Tuning a minibinder against a DUF2513 domain-containing protein

The starting design is a helical minibinder of 70 residues that lays its second and third helices against the target, a DUF2513 domain-containing protein from Bacillota. Every structure and binding outcome here is a computer prediction, and none has been measured in an assay.

Target sequence: MKLNQDCVRDALLAIEDIGTINNRLSLSDLLNTDFCKKYDINNLGYTVSKLLEAGFINASTINSLGGKGFIIRSITWDGHQFLDNIRDKDIWDKTKSIISKVSSVSLPILSDVAKNVLLQKLGLD

Starting design: SQEAKEKAAKIVAEGEKKLKERGITDPDDIDYYLFNYAVEAQKELGLSIEVREYALDIIEEIVEEAKKNQ

The two are predicted to dock like this:
Amino acid sequence: MKLNQDCVRDALLAIEDIGTINNRLSLSDLLNTDFCKKYDINNLGYTVSKLLEAGFINASTINSLGGKGFIIRSITWDGHQFLDNIRDKDIWDKTKSIISKVSSVSLPILSDVAKNVLLQKLGLD
Amino acid sequence: SQEAKEKAAKIVAEGEKKLKERGITDPDDIDYYLFNYAVEAQKELGLSIEVREYALDIIEEIVEEAKKNQ
């Protein structure tokens, strides 16, 4: 399954939005938000798994015969920095434009690109 | 509140009953089943987040006890 970059951003926005009142979030909690209701649960689960692997969220996985579940607890320090860099839509659109020049990038590379786009906009590169 | 704790206990007790009927004993399977049960019950019954958090605390204890019995 290919990573959906917009799903990455939308998942982080959803966790931030509902995580102020929920300490332990499920994929169904994210799907009920305006950010994530447009995604299917398999694509959202894949995105959450990659955010966990990249160290952008704190979560537990539950690997059962009934399926793979997540207990999402928080966004990490690195995840917050990434989210803050991509929160501005113009920064995000340019980041996607840059990475569209290659077939795929990892989340750490996506994050580095977004940081550089933000720094260039601020004249701090 | 005490009302939220009582509602949480009822949710978890019902989930445990269904868990036992299905013969689920592995701690990871218990965790998966009860976590999802409590989340869906809170949403379907329109219960507060406080109820859900108490239910999840109880579930954590159940899972830890199940791990001790492995």

On the binder's second helix, D31, Y32 and F35 cover a patch of target strand and loop that includes S26, I62, S64 and I71, while E40 and K43 reach the target's S28. On the third helix, binder residues R52, E53, L56 and D57 gather around the target's R24. The binder's K43 and R52 also form salt bridges with the target's D29. Each candidate makes a single substitution in the binder and is compared with the running best, which at first is the starting design.

1. What does E40H do, given that the binder's E40 hydrogen bonds to the target's S28? It is predicted to strengthen binding, and the candidate becomes the running best. H40 has no lasting contact with the target, though the binder's Y32 now touches target K68. The hydrogen bond appears dispensable, and removing a negative charge near the target's D29 may help.

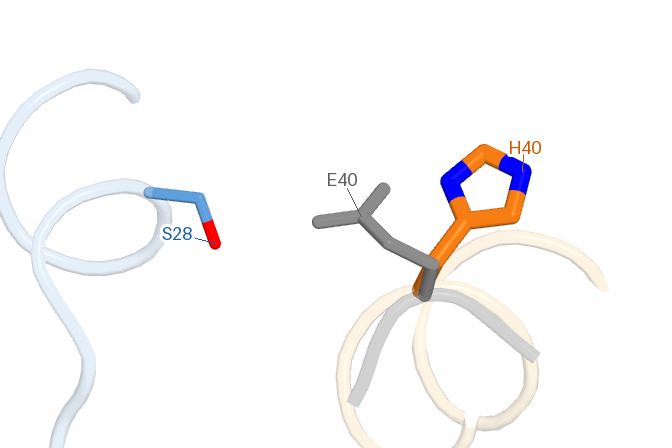
E40H beside target S28, with the old side chain in gray, the new one in orange and target residues in blue. These views use one predicted model apiece and draw its polar contacts as dashes; the text counts only contacts that most of the models share.

2. The binder's E53 touches target N23 and holds target R24 through a salt bridge and backbone hydrogen bonds, so how does E53K fare? Predicted binding is sharply reduced, and the binder can no longer be placed reliably. Lysine probably turns an attraction to the arginine into a repulsion.

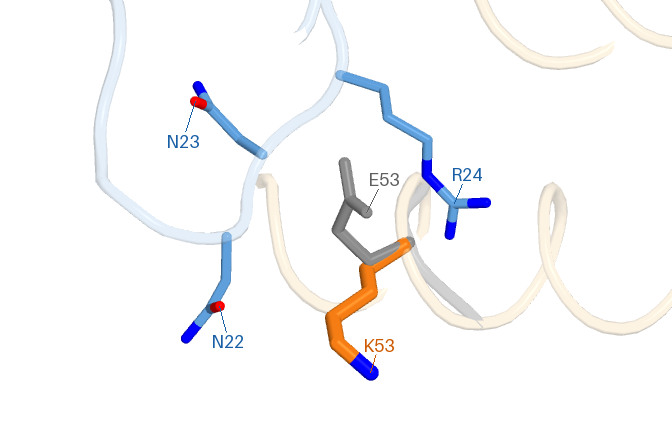
E53K overlaid on the earlier design's pose, with target N22, N23 and R24.

3. What follows from L56F, where the binder's leucine rests against target R24? The candidate is predicted to bind far worse, with no dependable arrangement of the two proteins. Both side chains are hydrophobic, so shape is the likely issue: a rigid ring may not fit where leucine meets the arginine.

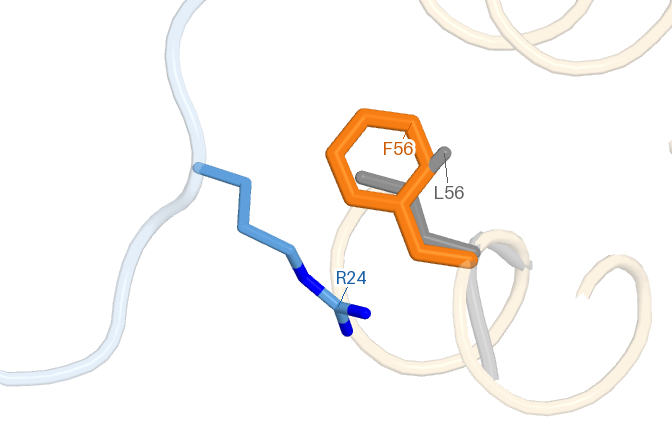
L56F overlaid on the earlier design's pose, with target R24.

4. The binder's R52 forms a salt bridge with target D29. How does R52K compare? It is predicted to destabilize the complex greatly, leaving the binding position uncertain. The charge is retained, so in this version of the binder the site may depend on arginine's longer reach and extra hydrogen bond donors.

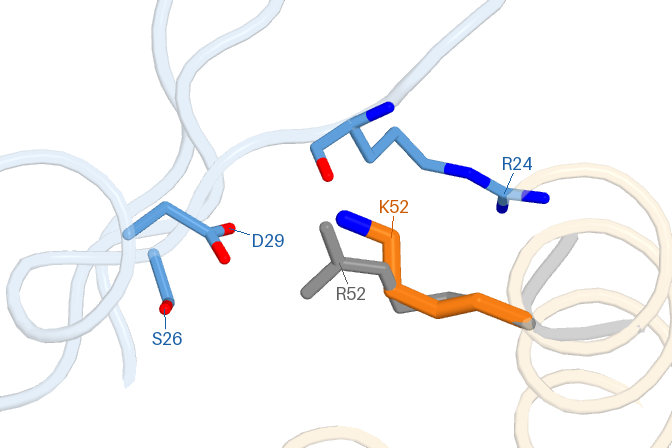
R52K overlaid on the earlier design's pose, with target R24, S26 and D29.

5. What happens with D31H, at a binder position that lies against target I62? Predicted binding is greatly improved, and the substitution joins E40H in the running best. H31 touches the same isoleucine, while binder Y32 loses its contact with target K68. A largely neutral ring is probably a better neighbor for a hydrophobic side chain than a charged carboxylate, which prefers water.

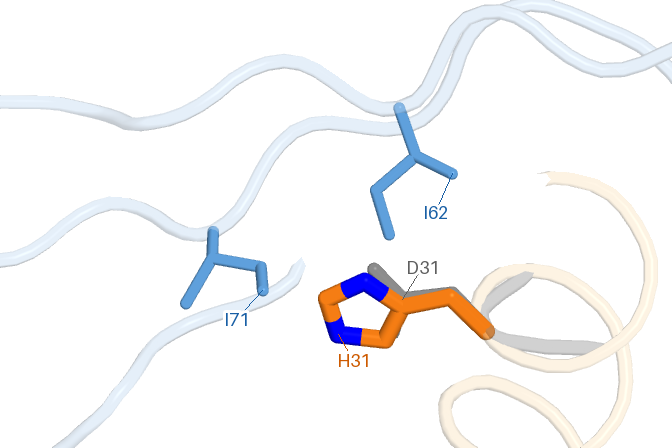
D31H with target I62 and I71.

6. The binder's F35 sits against target S26 and I71, so what is the effect of F35L? It is predicted to weaken binding severely, and no trustworthy model of the complex emerges. Leucine is still hydrophobic, but it probably cannot span these two residues as the broad, flat ring does.

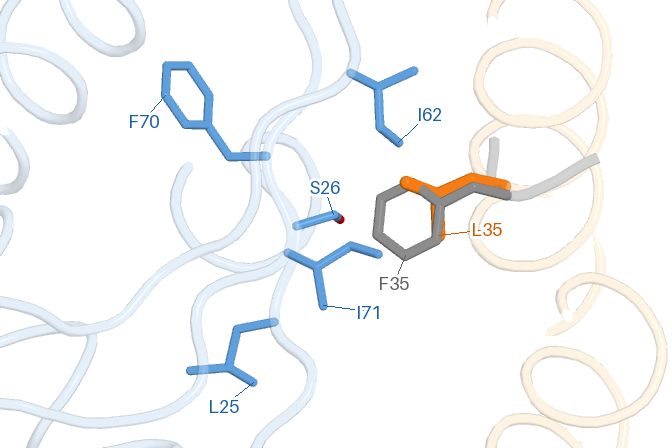
F35L overlaid on the earlier design's pose, with target L25, S26, I62, F70 and I71.

7. How does K43R turn out, when the binder's lysine hydrogen bonds to target S28 and forms a salt bridge with target D29? The candidate is predicted to bind better and becomes the running best. R43 keeps only the salt bridge, perhaps with better geometry. Elsewhere, the binder's own D29 gains a hydrogen bond to target S64, and binder E53 loses one to the backbone of target R24, so the cause may not be purely local.

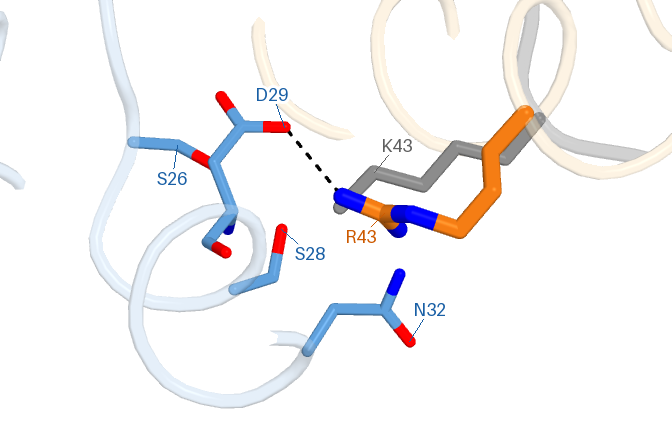
K43R with target S26, S28, D29 and N32.

8. Binder E53 now has a salt bridge to target R24 and a hydrogen bond to it from its own backbone. What does E53D make of these? Predicted binding is essentially unchanged, and the running best keeps glutamate. Aspartate preserves both interactions, suggesting that charge matters more than length here.

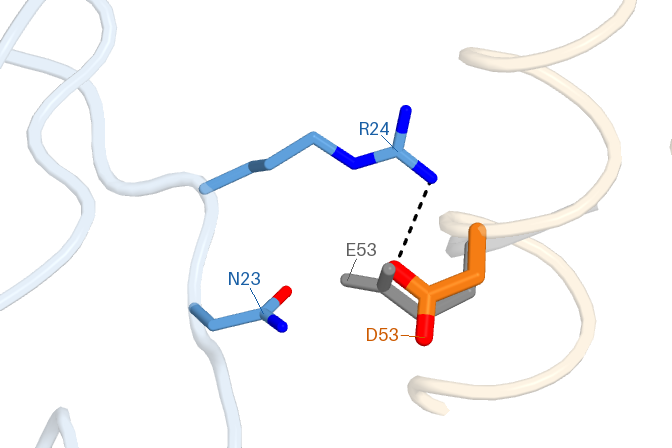
E53D with target N23 and R24.

9. And what of E53M, replacing the same partner of target R24? This substitution is expected to hurt. M53 keeps the backbone hydrogen bond and leans against target N22 and R24, but cannot form the salt bridge. Binder Y32 gains target I62, while binder D29 and V39 lose target S64 and S26, respectively. The series suggests that an acid suits position 53 best, a neutral side chain less well and a base least.

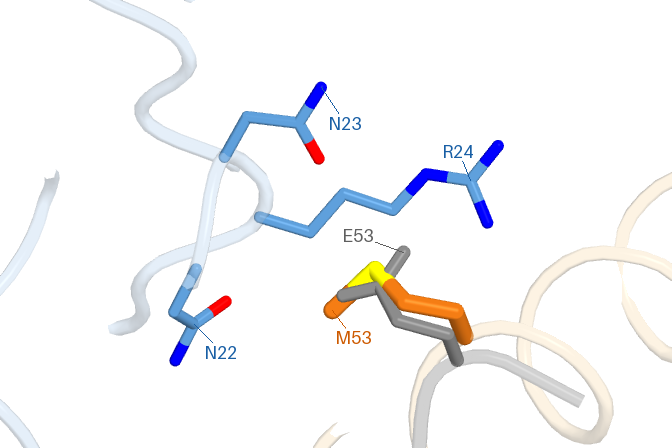
E53M with target N22, N23 and R24.

10. Farther along the third helix, binder E60 also forms a salt bridge with target R24. Where does E60K lead? The candidate is predicted to bind much worse, and its placement on the target becomes unreliable. As at position 53, the probable cause is a positive charge facing the arginine.

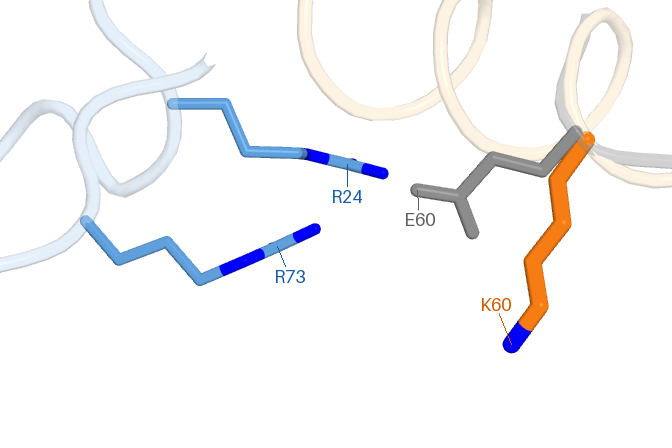
E60K overlaid on the earlier design's pose, with target R24 and R73.

11. What comes of R52M, now that the binder's arginine both bridges to target D29 and hydrogen bonds to the backbone of target R24? Predicted binding is heavily reduced, with no convincing docked structure. Methionine is long and flexible but offers neither charge nor hydrogen bond donors, which likely costs both links.

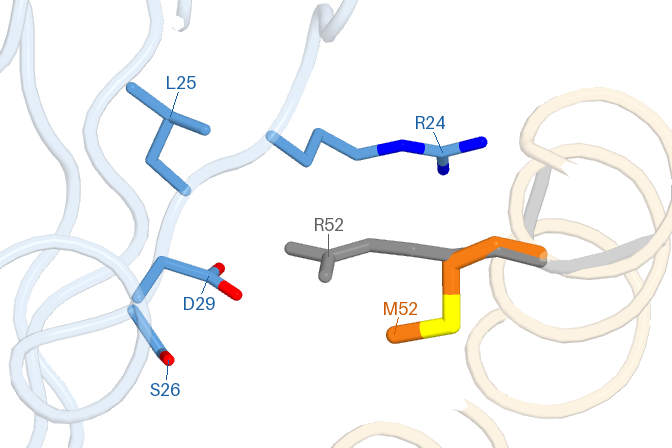
R52M overlaid on the earlier design's pose, with target R24, L25, S26 and D29.

12. Binder I49 nestles against the target's loop at I21 and N22, so what does I49Y change? The candidate is predicted to bind about as well and is not kept. Y49 touches target N23 instead, binder Y32 regains target K68, and binder E53 recovers its hydrogen bond to the backbone of target R24. This spot seems able to trade one contact for another.

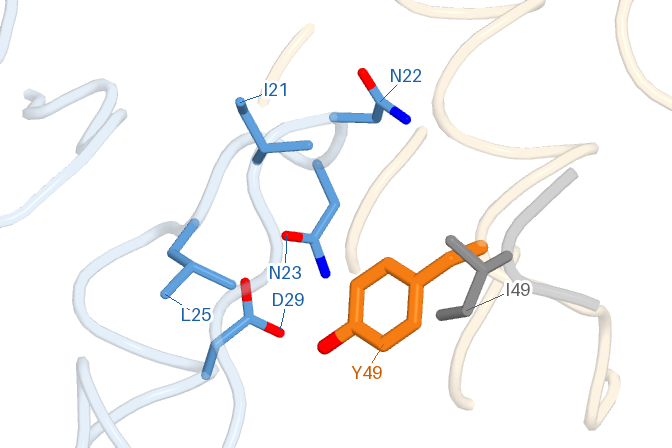
I49Y with target I21, N22, N23, L25 and D29.

13. How does D28G play out, where the binder's aspartate only grazes target I62, N63 and S64? Predicted binding stays level, so the running best stands. Glycine is just as marginal a contact. Nearby, binder Y32 exchanges target G66 for I62 and binder D29 lets go of target S64, while binder E53 regains its bond to the target's backbone. The D28 side chain apparently contributes little.

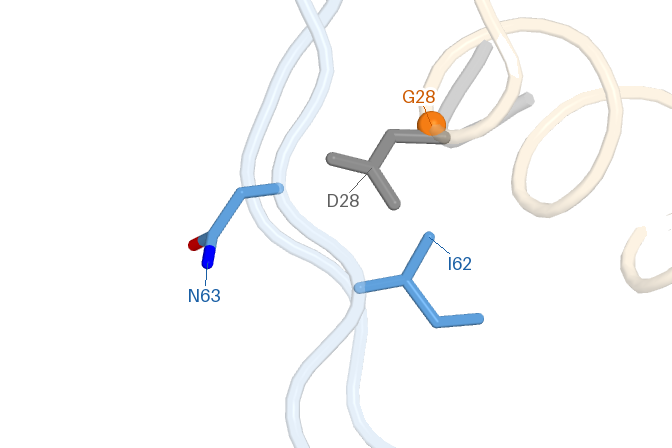
D28G with target I62 and N63.

14. What does R52Q bring to the binder position that links target D29 and the backbone of target R24? It is predicted to weaken binding drastically, and the way the proteins meet is left in doubt. Glutamine can donate hydrogen bonds but is shorter and uncharged, so polarity alone seems insufficient.

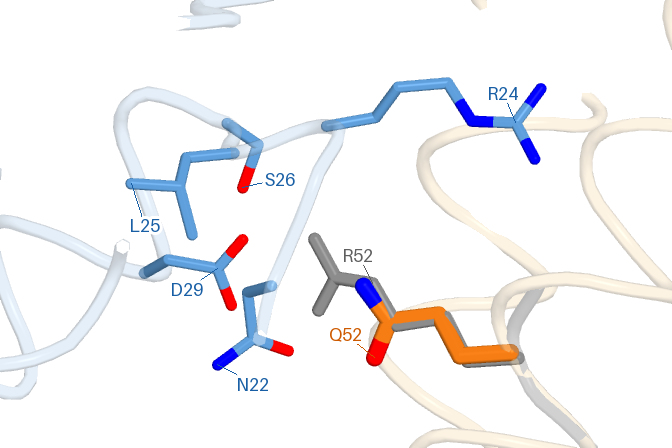
R52Q overlaid on the earlier design's pose, with target N22, R24, L25, S26 and D29.

15. The binder's D29 hydrogen bonds to target S64 and to the backbone of target L65, and also lies against L65. What results from D29L? It is predicted to destabilize the complex substantially. L29 merely touches S64, and binder Y32 loses target G66 and G67 while gaining I62. The S64 bond and G66 contacts also disappear with D28G at no evident cost, so losing the hold on L65 and G67 may matter more.

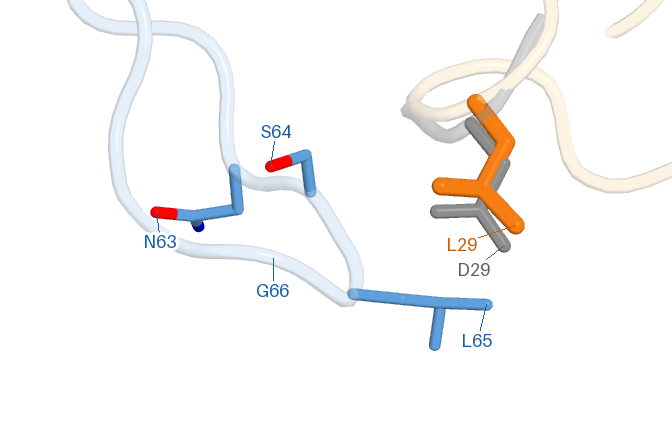
D29L with target N63, S64, L65 and G66.

16. What about G15F, at a position in the binder's first helix with no regular target contact? Predicted binding is about the same, and the substitution is set aside. F15 also stays clear of the target, which probably explains the result. Binder H31 picks up target I71 and binder R43 loses its salt bridge, with no apparent net effect.

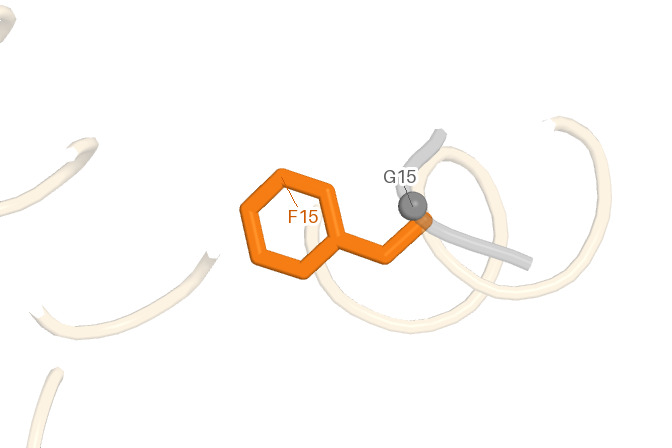
G15F, with no target residue near enough to be drawn.

17. How does R52K fare in a binder that now carries D31H and K43R, with the arginine holding target D29 and the backbone of target R24? This time predicted binding is unchanged, and the running best retains arginine. K52 keeps both links and adds a hydrogen bond to target N22, while binder E53 gains one to the backbone of target N23. The improved interface may tolerate a change that the earlier one could not, though neither intervening substitution can be singled out.

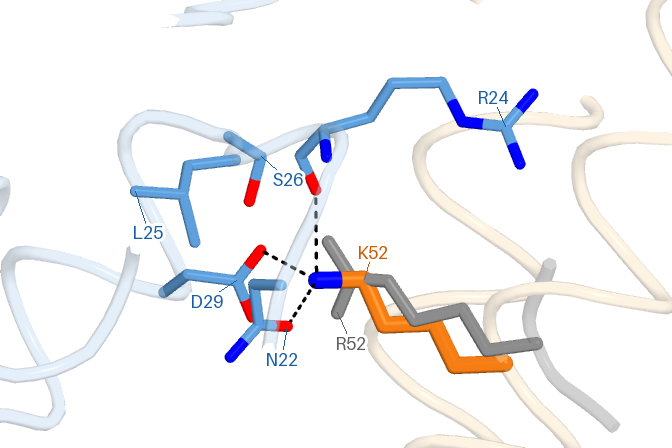
R52K with target N22, R24, L25, S26 and D29.

18. Binder R43 forms a salt bridge with target D29, so what does R43P do? It is expected to hurt a great deal. P43 has no persistent target contact, and the binder's D29 loses its hydrogen bond to target S64. Since the bridge also vanishes with G15F without evident harm, proline's tendency to disrupt a helix is probably part of the reason.

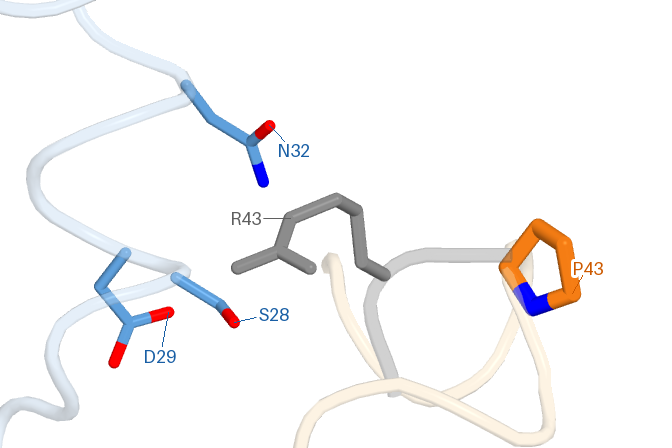
R43P with target S28, D29 and N32.

19. What is the effect of F35N, on the binder ring that contacts target S26 and I71? The candidate is predicted to bind far worse, and its position on the target cannot be pinned down. Asparagine is small and polar, and like leucine it probably fails to supply the broad packing surface this site favors.

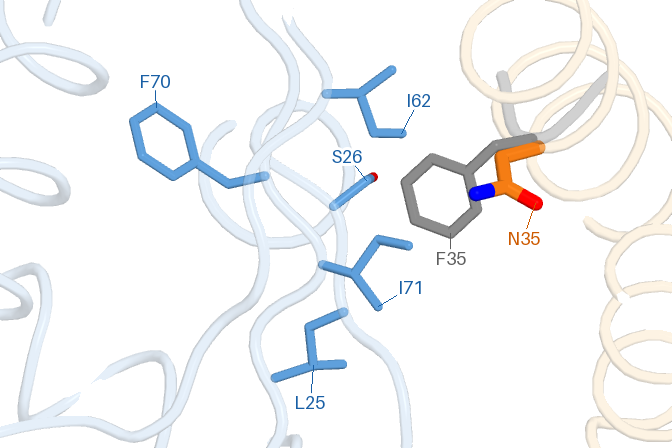
F35N overlaid on the earlier design's pose, with target L25, S26, I62, F70 and I71.

The best design overall is candidate 7, which carries D31H+E40H+K43R. It is predicted to bind far better than the starting design, and its interface is modelled with confidence.

Final design: SQEAKEKAAKIVAEGEKKLKERGITDPDDIHYYLFNYAVHAQRELGLSIEVREYALDIIEEIVEEAKKNQ

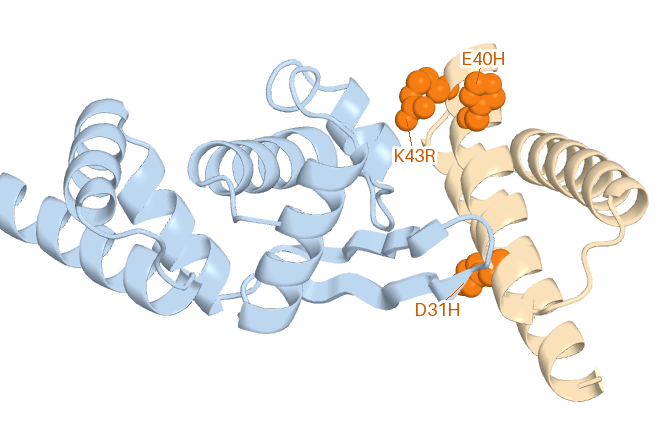
The final complex, with the target in pale blue, the binder in pale orange and the side chains that differ from the start as orange spheres.

Around the target's R24, the predictions favor a binder with acidic side chains and a close hydrophobic fit. Binder position 53 accepts glutamate or aspartate, position 60 prefers glutamate to lysine, and position 56 prefers leucine to phenylalanine. Binder D57 adds another salt bridge, though it is untested. Opposite the target's D29, they favor positive charges: arginine at binder position 43, and arginine at 52, where lysine serves only in the improved design. Nearby, histidine is preferred to glutamate at 40.

Over the target's strands, the predictions favor rings, with binder H31 against target I62 and binder F35 across target S26 and I71. The binder's D29 supplies hydrogen bonds to target S64 and L65, and its Y32, also untested, covers the adjoining glycine-rich turn. Binder positions 15, 28 and 49 tolerate the substitutions tried. The changes to avoid in the binder are a positive charge at 53 or 60, a neutral side chain at 52 or 53, a smaller one at 35, a bulky ring at 56, leucine at 29 and proline at 43.